Engineer: What is the target?

Analyst: A protein from Caldimonas brevitalea annotated as glutathione peroxidase, possibly just one domain of it. The site is a patch of strands and neighbouring loops, with hydrophobic side chains among arginines and lysines. The structures and every change in binding come from prediction, not measurement.

Engineer: Here is the target sequence: MPDRLSIDPKSPHHIAAVFQHEVAIRFNGKERFDVEEYCISEGWIRVPAGKTLDRKGKPLMIKLKGKVEASYK

And here is the starting design, a 93-residue minibinder: SNEEEEEEEERRRLLVEIFRLMRKYRKNIKKIKELIRRKPGRYAYVYEFLQEALEELEGNEDVEEAAESIEVEGLDYEEYKEFFEELVKEVEQ

Predicted complex (target, then binder):
């Protein structure tokens, strides 16, 4: 699994080959399904705050620092 | 830069203040969620996600450590703090 990965096709960290398979992301030992981006070496995930939008109409993102694990299912 | 570092420190201070309020009212989560649902606004899900993040990071023991581990991208922390301060006054009523 790559060290950093984003689901956004416009991100420089999007790797299309990875998404040919199902991916499992764990944060502090618990699997999460709302992760839009992660970085293992820096130890964080980015998740949307539901449907909340910022002043520019973009999803409000929450960055959480902790232990990140990623694997193929 | 020094300006960027000062802005980050101020945002962290504001987040610490927000978390202290959230911890103070942690037994009122159901009421707070109800009050938020009655208010039109862009903050509908911020409380729920921040409260969940605090619990996952076990930040209730040290809100300063939690504030270092959580960042809400795109949030006006001053505006949200004022919103939450007004909200909890309604809980006190």
């Amino acid at each position: 699994m790559p060290d950093r990965l984003s689901i956004d096709p416009k991100s420089p960290h999007h790797i299309a080959a990875v998404f040919q398979h199902e991916v499992a992301i764990r944060f502090n030992g618990k699997e999460r399904f709302d992760v839009e981006e992660y970085c293992i070496s820096e130890g964080w995930i980015r998740v949307p705050a539901g449907k909340t939008l910022d002043r520019k109409g973009k999803p409000l993102m929450i960055k959480l620092k902790g232990k990140v694990e990623a694997s193929y299912k | 830069s020094n300006e960027e570092e000062e802005e980050e420190e101020e945002r962290r201070r504001l987040l610490v203040e927000i978390f202290r309020l959230m911890r103070k009212y942690r037994k009122n989560i159901k009421k707070i969620k109800e009050l938020i649902r009655r208010k039109p606004g862009r903050y509908a899900y911020v409380y729920e996600f921040l409260q969940e993040a605090l619990e996952e990071l076990e930040g209730n023991e040290d809100v300063e450590e939690a504030a270092e581990s959580i960042e809400v991208e795109g949030l006006d922390y001053e505006e949200y703090k004022e919103f939450f301060e007004e909200l909890v006054k309604e809980v006190e009523q």

How do they meet?

Analyst: The binder's short strand and its flanking residues pair with a target strand: S69, E71 and E73 form backbone hydrogen bonds with the target's K65, K63 and M61. The binder's I70 rests on target L64, and V72 on target L60 and I62. From the second helix, binder Y45 and F49 lie against target G50. Salt bridges join binder E56 to target R32, and binder E73 to target R46.

Engineer: The first step mutates the binder with L57→K/E73→D. What happens?

Analyst: Predicted binding is much weaker, and no reliable pose emerges. Aspartate keeps E73's charge but is a carbon shorter, so it may not reach the target's R46. L57 only grazes the target's K65, and lysine would put like charges together there. Either mutation could be responsible.

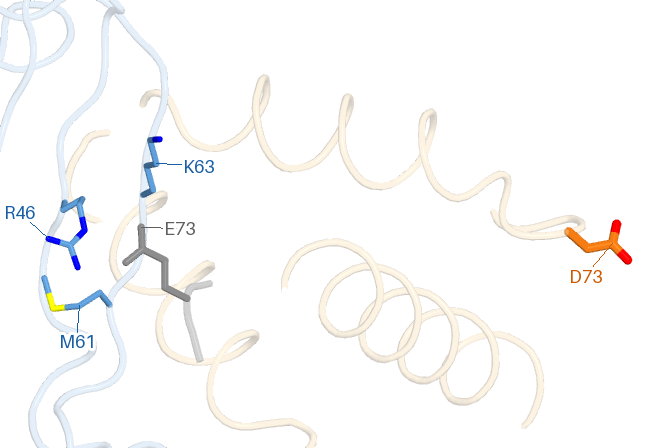
E73→D, laid onto the earlier pose near target R46, M61 and K63, with the old side chain gray, the new one orange and target residues blue. Each close-up shows one of several predicted models, with close polar atoms joined by dashes; only those that persist from model to model count as bonds in the text.

Engineer: Back on the starting design, what about E71→Q/V72→M/L75→P?

Analyst: It is far inferior by the score, with no dependable placement. E71 pairs with the target's K63, and V72 sits on target L60 and I62. Methionine is longer and less strand-favoring than valine, while proline constrains the following loop, so the paired segment may lose its shape.

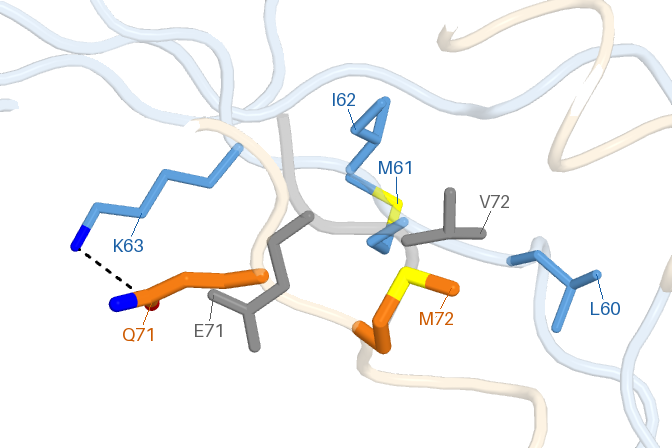
E71→Q/V72→M beside target L60, M61, I62 and K63.

Engineer: And Y45→L/L75→E?

Analyst: The model finds it much less likely to bind and cannot settle on a complex. Y45 lies against the target's G50, whose exposed backbone suits a flat ring, perhaps better than a branched leucine. L75→E also brings a charge near the target's hydrophobic L60.

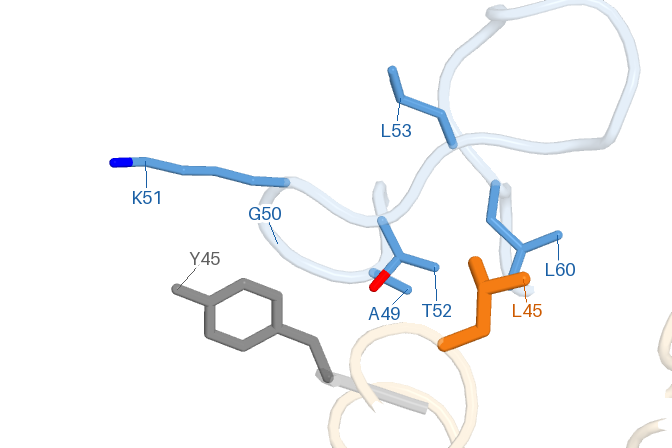
Y45→L, laid onto the earlier pose, with target A49 to L53 and L60.

Engineer: What does I70→D/V72→I do?

Analyst: It is predicted to impair binding severely, leaving the pose uncertain. Both positions face hydrophobic target residues. V72→I adds only a carbon, so I suspect I70→D more: it offers the target's L64 a charge, and aspartate is a poor strand former.

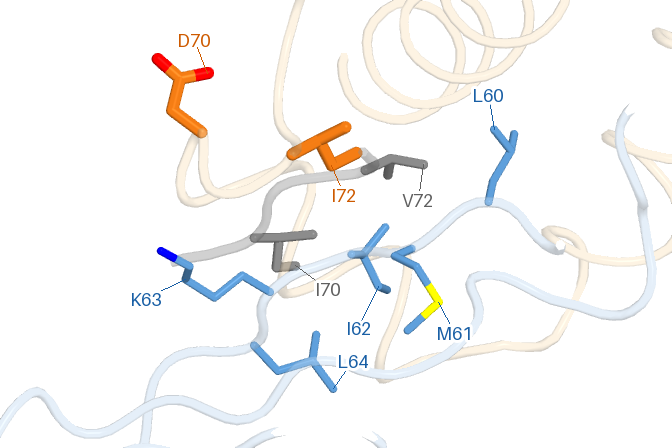
I70→D/V72→I opposite target L60 to L64.

Engineer: Next is E68→A/S69→N/V88→I.

Analyst: Predicted binding is stronger, and this becomes the running best. At the end of the third helix, N69 keeps serine's backbone hydrogen bond to the target's K65, and the larger residue now packs against that lysine too. Position 68 still only brushes K65, and 88 has no lasting target contact. The added packing is a plausible cause, though no variant isolates it.

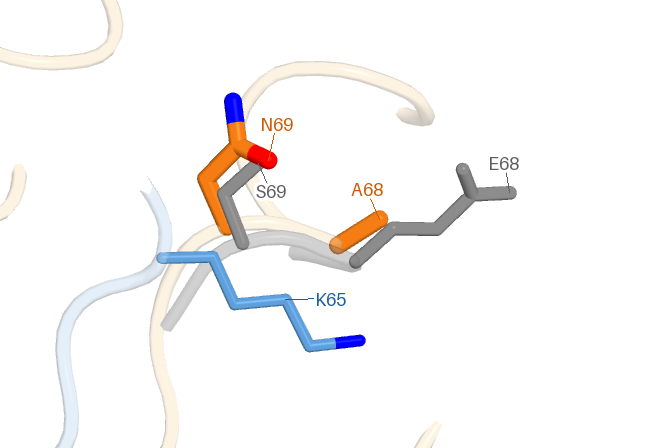
E68→A/S69→N next to target K65.

Engineer: Building on that, A68→P/I70→G/E79→Y?

Analyst: That is far inferior by the score, and the binder has no clear placement. Glycine removes the side chain covering the target's L64, and proline may distort the approach to the strand. In the fourth helix, tyrosine cannot replace E79's salt bridge with the target's R55.

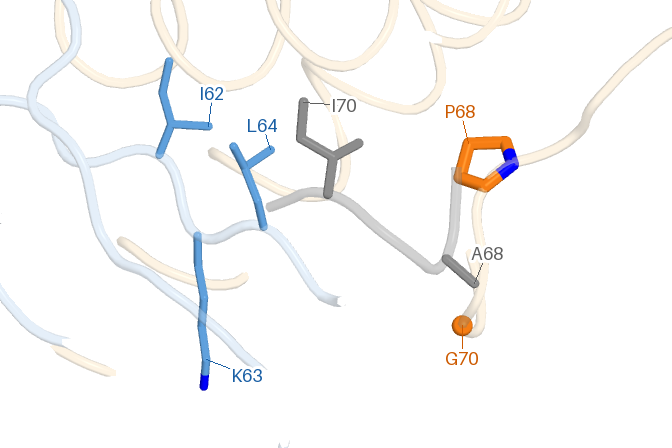
A68→P/I70→G, laid onto the earlier pose, with target I62, K63 and L64.

Engineer: How about E48→D/E52→D?

Analyst: Predicted binding is much weaker, without a trustworthy pose. Neither glutamate touches the target consistently in the running best, so the contacts don't explain it. Aspartate favors helices less than glutamate does, and two close together might unsettle the second helix.

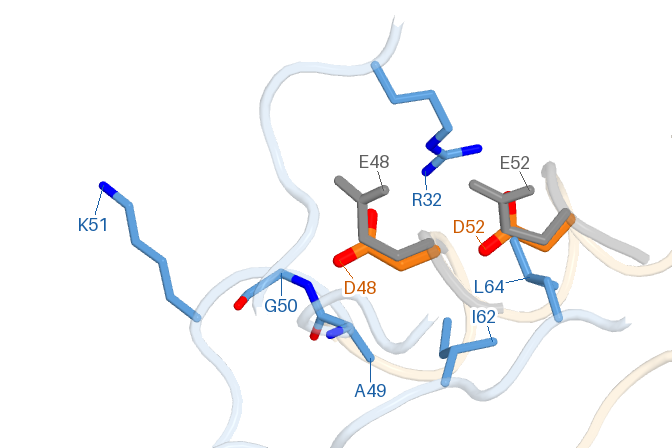
E48→D/E52→D with target R32, A49, G50, K51, I62 and L64.

Engineer: What comes of E71→D/E73→Y?

Analyst: It is much less likely to bind, by the model, which finds no convincing arrangement. Tyrosine cannot form E73's salt bridge with the target's R46. E71 bonds to target K63 through its backbone, which aspartate could also do, but aspartate may hold a strand conformation less well.

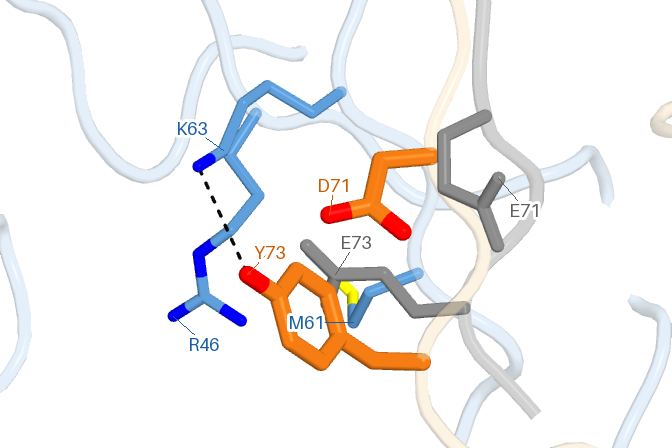
E71→D/E73→Y facing target R46, M61 and K63.

Engineer: Then A44→S/E48→D?

Analyst: This is predicted to improve binding and is carried forward as the running best. Both positions, previously without stable contact, now engage a target loop. S44 sits against G50 and hydrogen-bonds to the backbone of K51, while D48 sits against A49 and bonds to the backbone of G50. Short polar side chains seem well suited to this exposed backbone.

The binder's R42 also gains a backbone hydrogen bond to target T52, though E73 stops packing on target M61. In this design, binder E52 forms a salt bridge with target R32 and lies on I62 and L64. E48→D fared differently beside E52→D, so its partner mutation evidently matters.

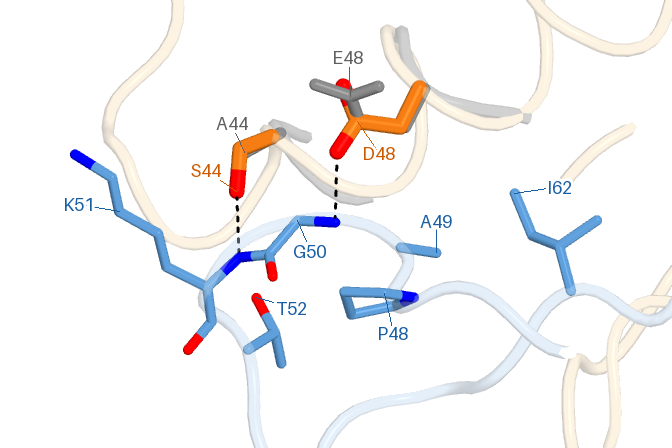
A44→S/E48→D along target P48 to T52, with I62.

Engineer: From there, R11→A/G41→E/E61→Q?

Analyst: It is far inferior by the score. G41's faint touch on the target's T52 disappears, and positions 11 and 61 have no regular contact before or after. Elsewhere, binder S44 leaves target G50, and I70 and V72 both leave target I62, although E73 regains M61. The lost packing could explain the drop, but its origin is unclear.

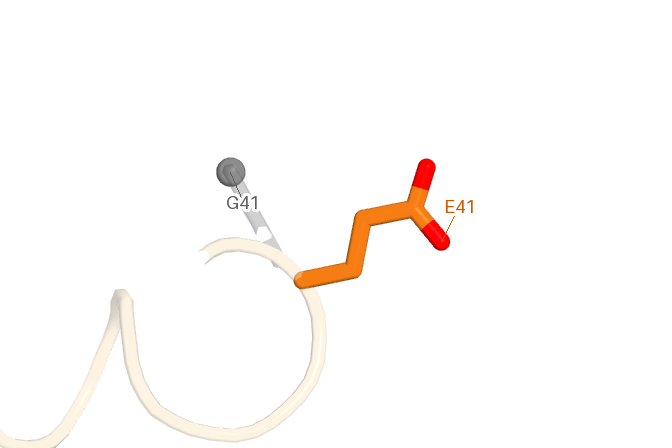
G41→E, with no target residue near enough to be drawn.

Engineer: What about E52→D/E61→Q?

Analyst: Predicted binding is weaker. E52 reaches the target's R32 with its charge and covers I62 and L64 with its stem, despite the target's acidic D34 nearby. The shorter D52 does neither, and position 61 stays out of contact. The pose shifts: binder Y45 and F49 gain packing, but R42 and S44 lose their hydrogen bonds to the target loop. Reach appears to matter at 52.

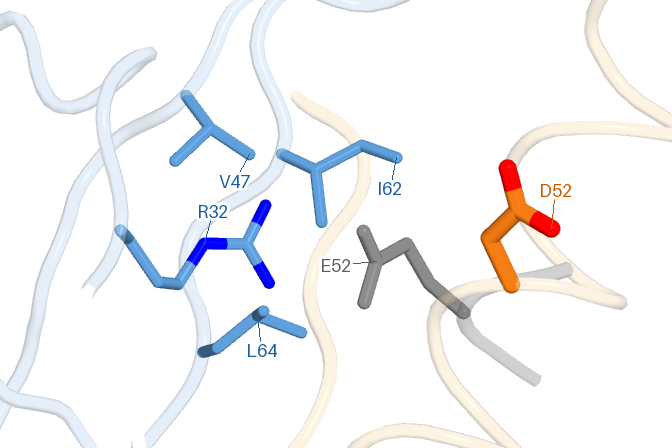
E52→D with target R32, V47, I62 and L64.

Engineer: And R42→H/S44→D/F49→D?

Analyst: The model rates it much less likely to bind. H42 loses the bond to the target's T52, and D44 makes none of serine's loop contacts. The binder moves, and D49 meets target A49 and G50 and hydrogen-bonds to T52, while Y45 leaves target A49 and L60 and D48 leaves A49. New salt bridges to target R32 and R55 apparently do not compensate.

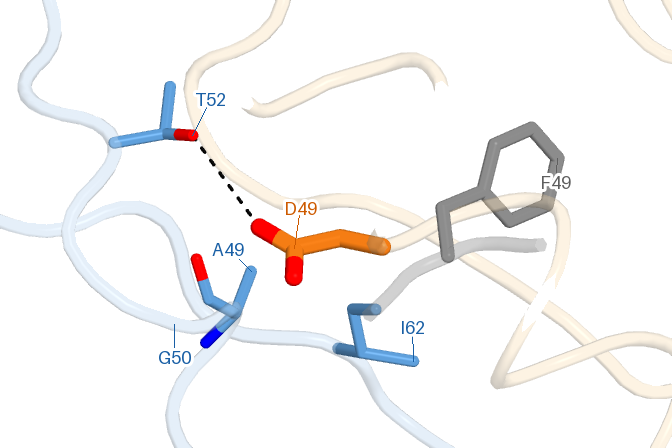
F49→D among target A49, G50, T52 and I62.

Engineer: How does E52→D/E56→M fare?

Analyst: It is inferior by the score. M56 lies on the target's R32 and L64, where glutamate had only a glancing contact, but D52 again gives up the salt bridge and packing. The pose shifts, costing the loop bonds of binder R42 and S44 and bringing R42 near the target's like-charged R55. Methionine seems no substitute for what E52 provides.

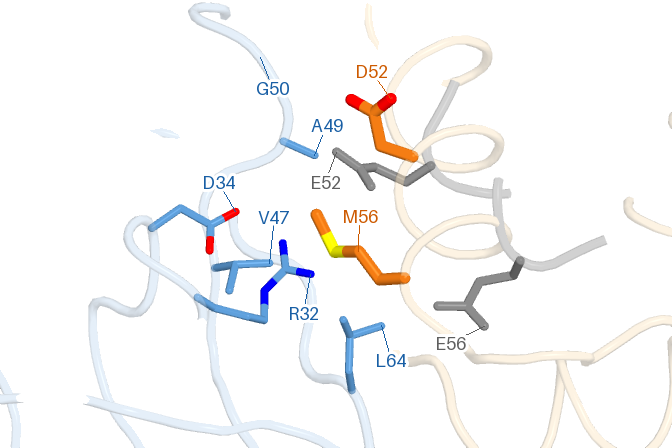
E52→D/E56→M, with the old binder laid onto the new pose, near target R32, D34, V47, A49, G50 and L64.

Engineer: What about R42→K/E71→L/E73→G?

Analyst: It is predicted to impair binding greatly, and no firm pose remains. All three positions make backbone hydrogen bonds, which a new side chain need not break. But glycine removes the salt bridge to the target's R46 and may loosen the backbone paired with M61, making it my main suspect.

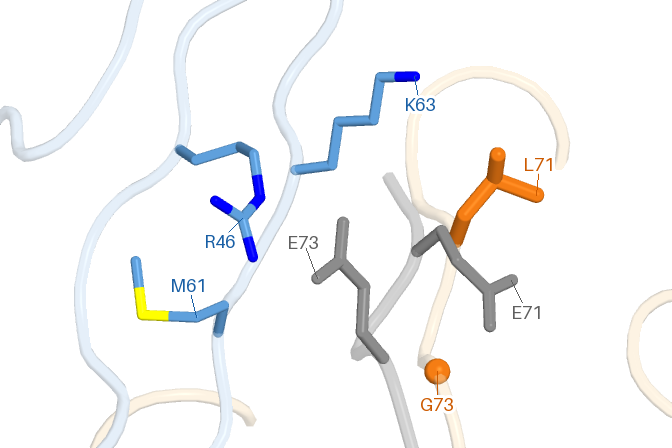
E71→L/E73→G, laid onto the earlier pose, with target R46, M61 and K63.

Engineer: Next, E52→A/E56→Q/A68→H?

Analyst: Predicted binding is weaker. Alanine merely skims the target's I62 and has no charge for R32, while Q56 and H68 stay marginal. Binder S44 and D48 move along the loop toward target T52, and the earlier bonds from R42 and S44 go. Removing the charge near target D34 does not seem worth losing E52's contacts.

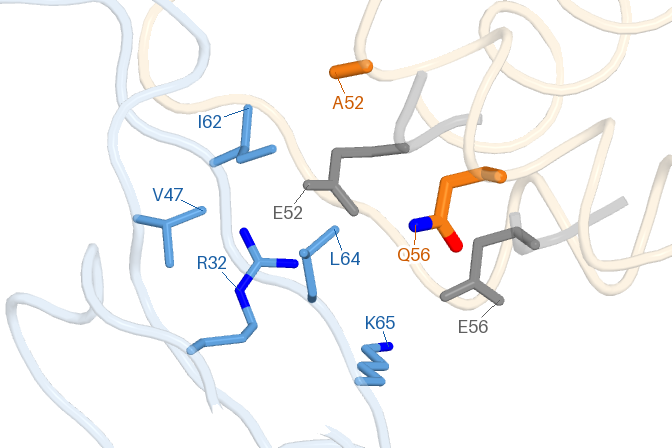
E52→A/E56→Q with target R32, V47, I62, L64 and K65.

Engineer: And G41→E/E52→D?

Analyst: It is far less likely to bind, by the model. Neither new residue holds a target contact, so E52's salt bridge and packing are gone with nothing gained at 41. Binder S44 also loses its hold on target G50 and K51, though E73 returns to M61. Losing both anchors on the second helix may account for the size of the drop.

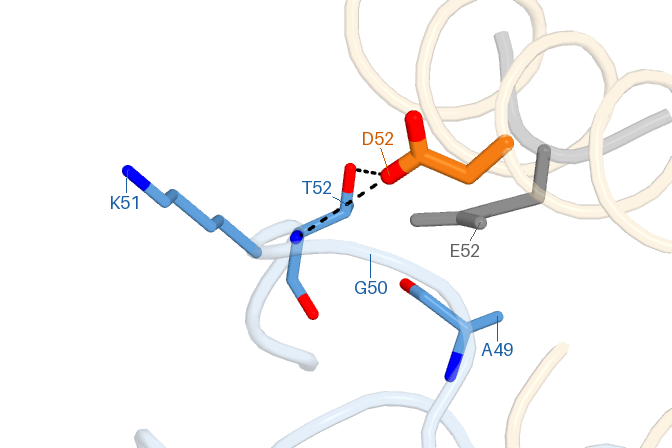
E52→D, with the old binder laid onto the new pose, and target A49 to T52.

Engineer: What does Y43→L/E71→R give?

Analyst: A design that is inferior by the score. R71 keeps the backbone bond to the target's K63, and L43 loses only a light touch on T52. Yet binder S44 and D48 both lose their hydrogen bonds to the loop. Y43 may help position the helix, or arginine may suit this basic surface poorly; the step cannot separate the two.

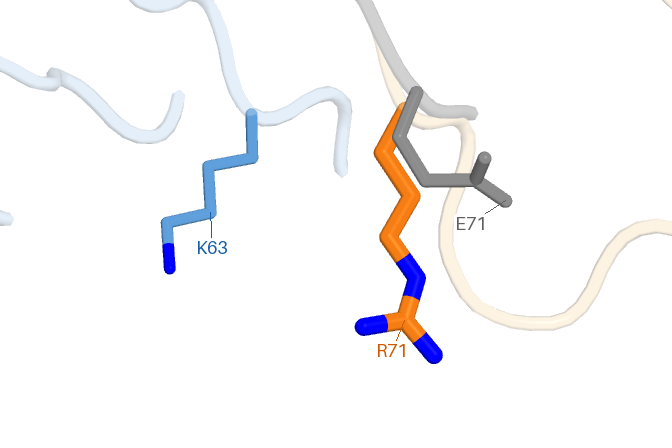
E71→R beside target K63.

Engineer: How about Y45→E/I70→L/E71→D?

Analyst: Predicted binding is far weaker, and the complex is poorly defined. Y45 covers the target's A49 and L60, a hydrophobic spot ill suited to glutamate. I70 covers target I62 and L64, and both I70→L and E71→D lower strand propensity, so helix and strand may suffer together.

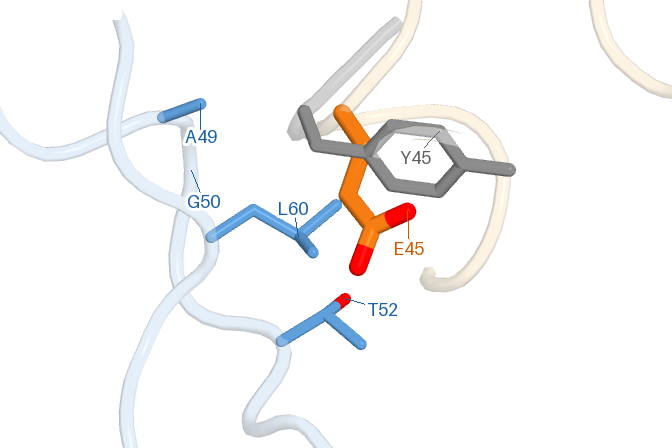
Y45→E, laid onto the earlier pose, with target A49, G50, T52 and L60.

Engineer: And F19→L/G41→E?

Analyst: It is superior by the score and becomes the running best. E41 packs against the target's T52, which glycine hardly reached, although binder R42 loses its bond to T52. Position 19, in the first helix, has no stable target contact either way. G41→E made no such contact in two much poorer variants, so its value seems to depend on context. L19 might adjust the binder's own packing, but neither mutation can be credited alone.

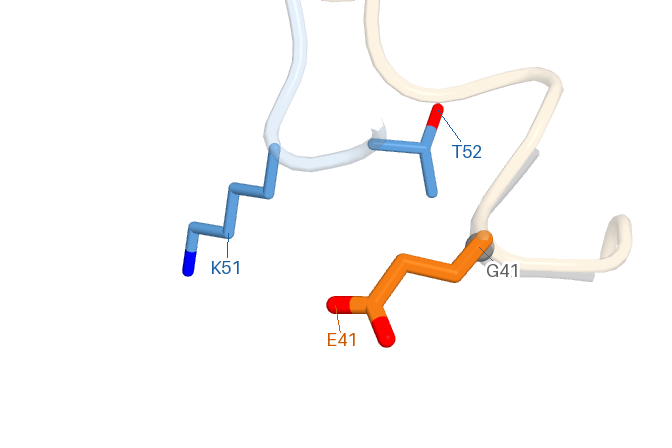
G41→E with target K51 and T52.

Engineer: Which design is best overall?

Analyst: That one, carrying F19→L/G41→E/A44→S/E48→D/E68→A/S69→N/V88→I. Its predicted binding is much stronger than the starting design's, and its interface is modelled with confidence.

Its sequence is: SNEEEEEEEERRRLLVEILRLMRKYRKNIKKIKELIRRKPERYSYVYDFLQEALEELEGNEDVEEAAANIEVEGLDYEEYKEFFEELIKEVEQ

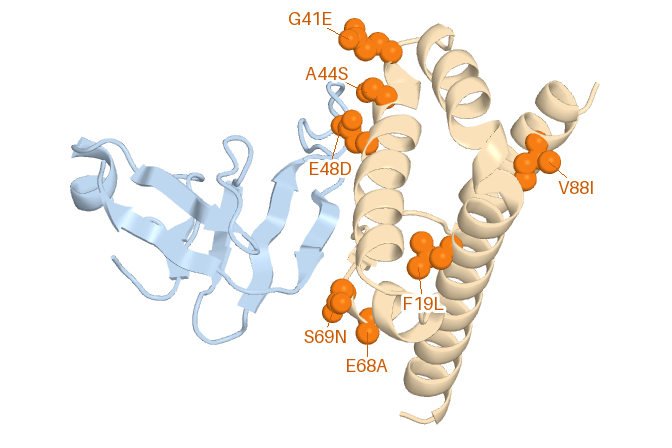
The whole final complex, with the target pale blue, the binder pale orange and side chains that differ from the start as orange spheres.

Engineer: So what does this target want from a binder?

Analyst: The predictions favor backbone pairing from binder positions 69, 71 and 73 to target K65, K63 and M61. Asparagine at 69 adds packing on K65, and the branched hydrophobics I70 and V72 cover target I62 and L64. Glutamates at binder 73 and 52 have the length to reach target R46 and R32.

For the target loop from A49 to T52, they favor short polar side chains at binder 44 and 48 that bond to its backbone, with tyrosine at 45 over target A49 and L60. Glutamate at 41 can add contact with T52, depending on the surrounding sequence.

They disfavor shortening or neutralizing the glutamates at 52 and 73, placing glycine or aspartate in the paired strand, replacing Y45, and pulling S44 off the loop. Since every step combines mutations, these preferences are inferences from recurring patterns.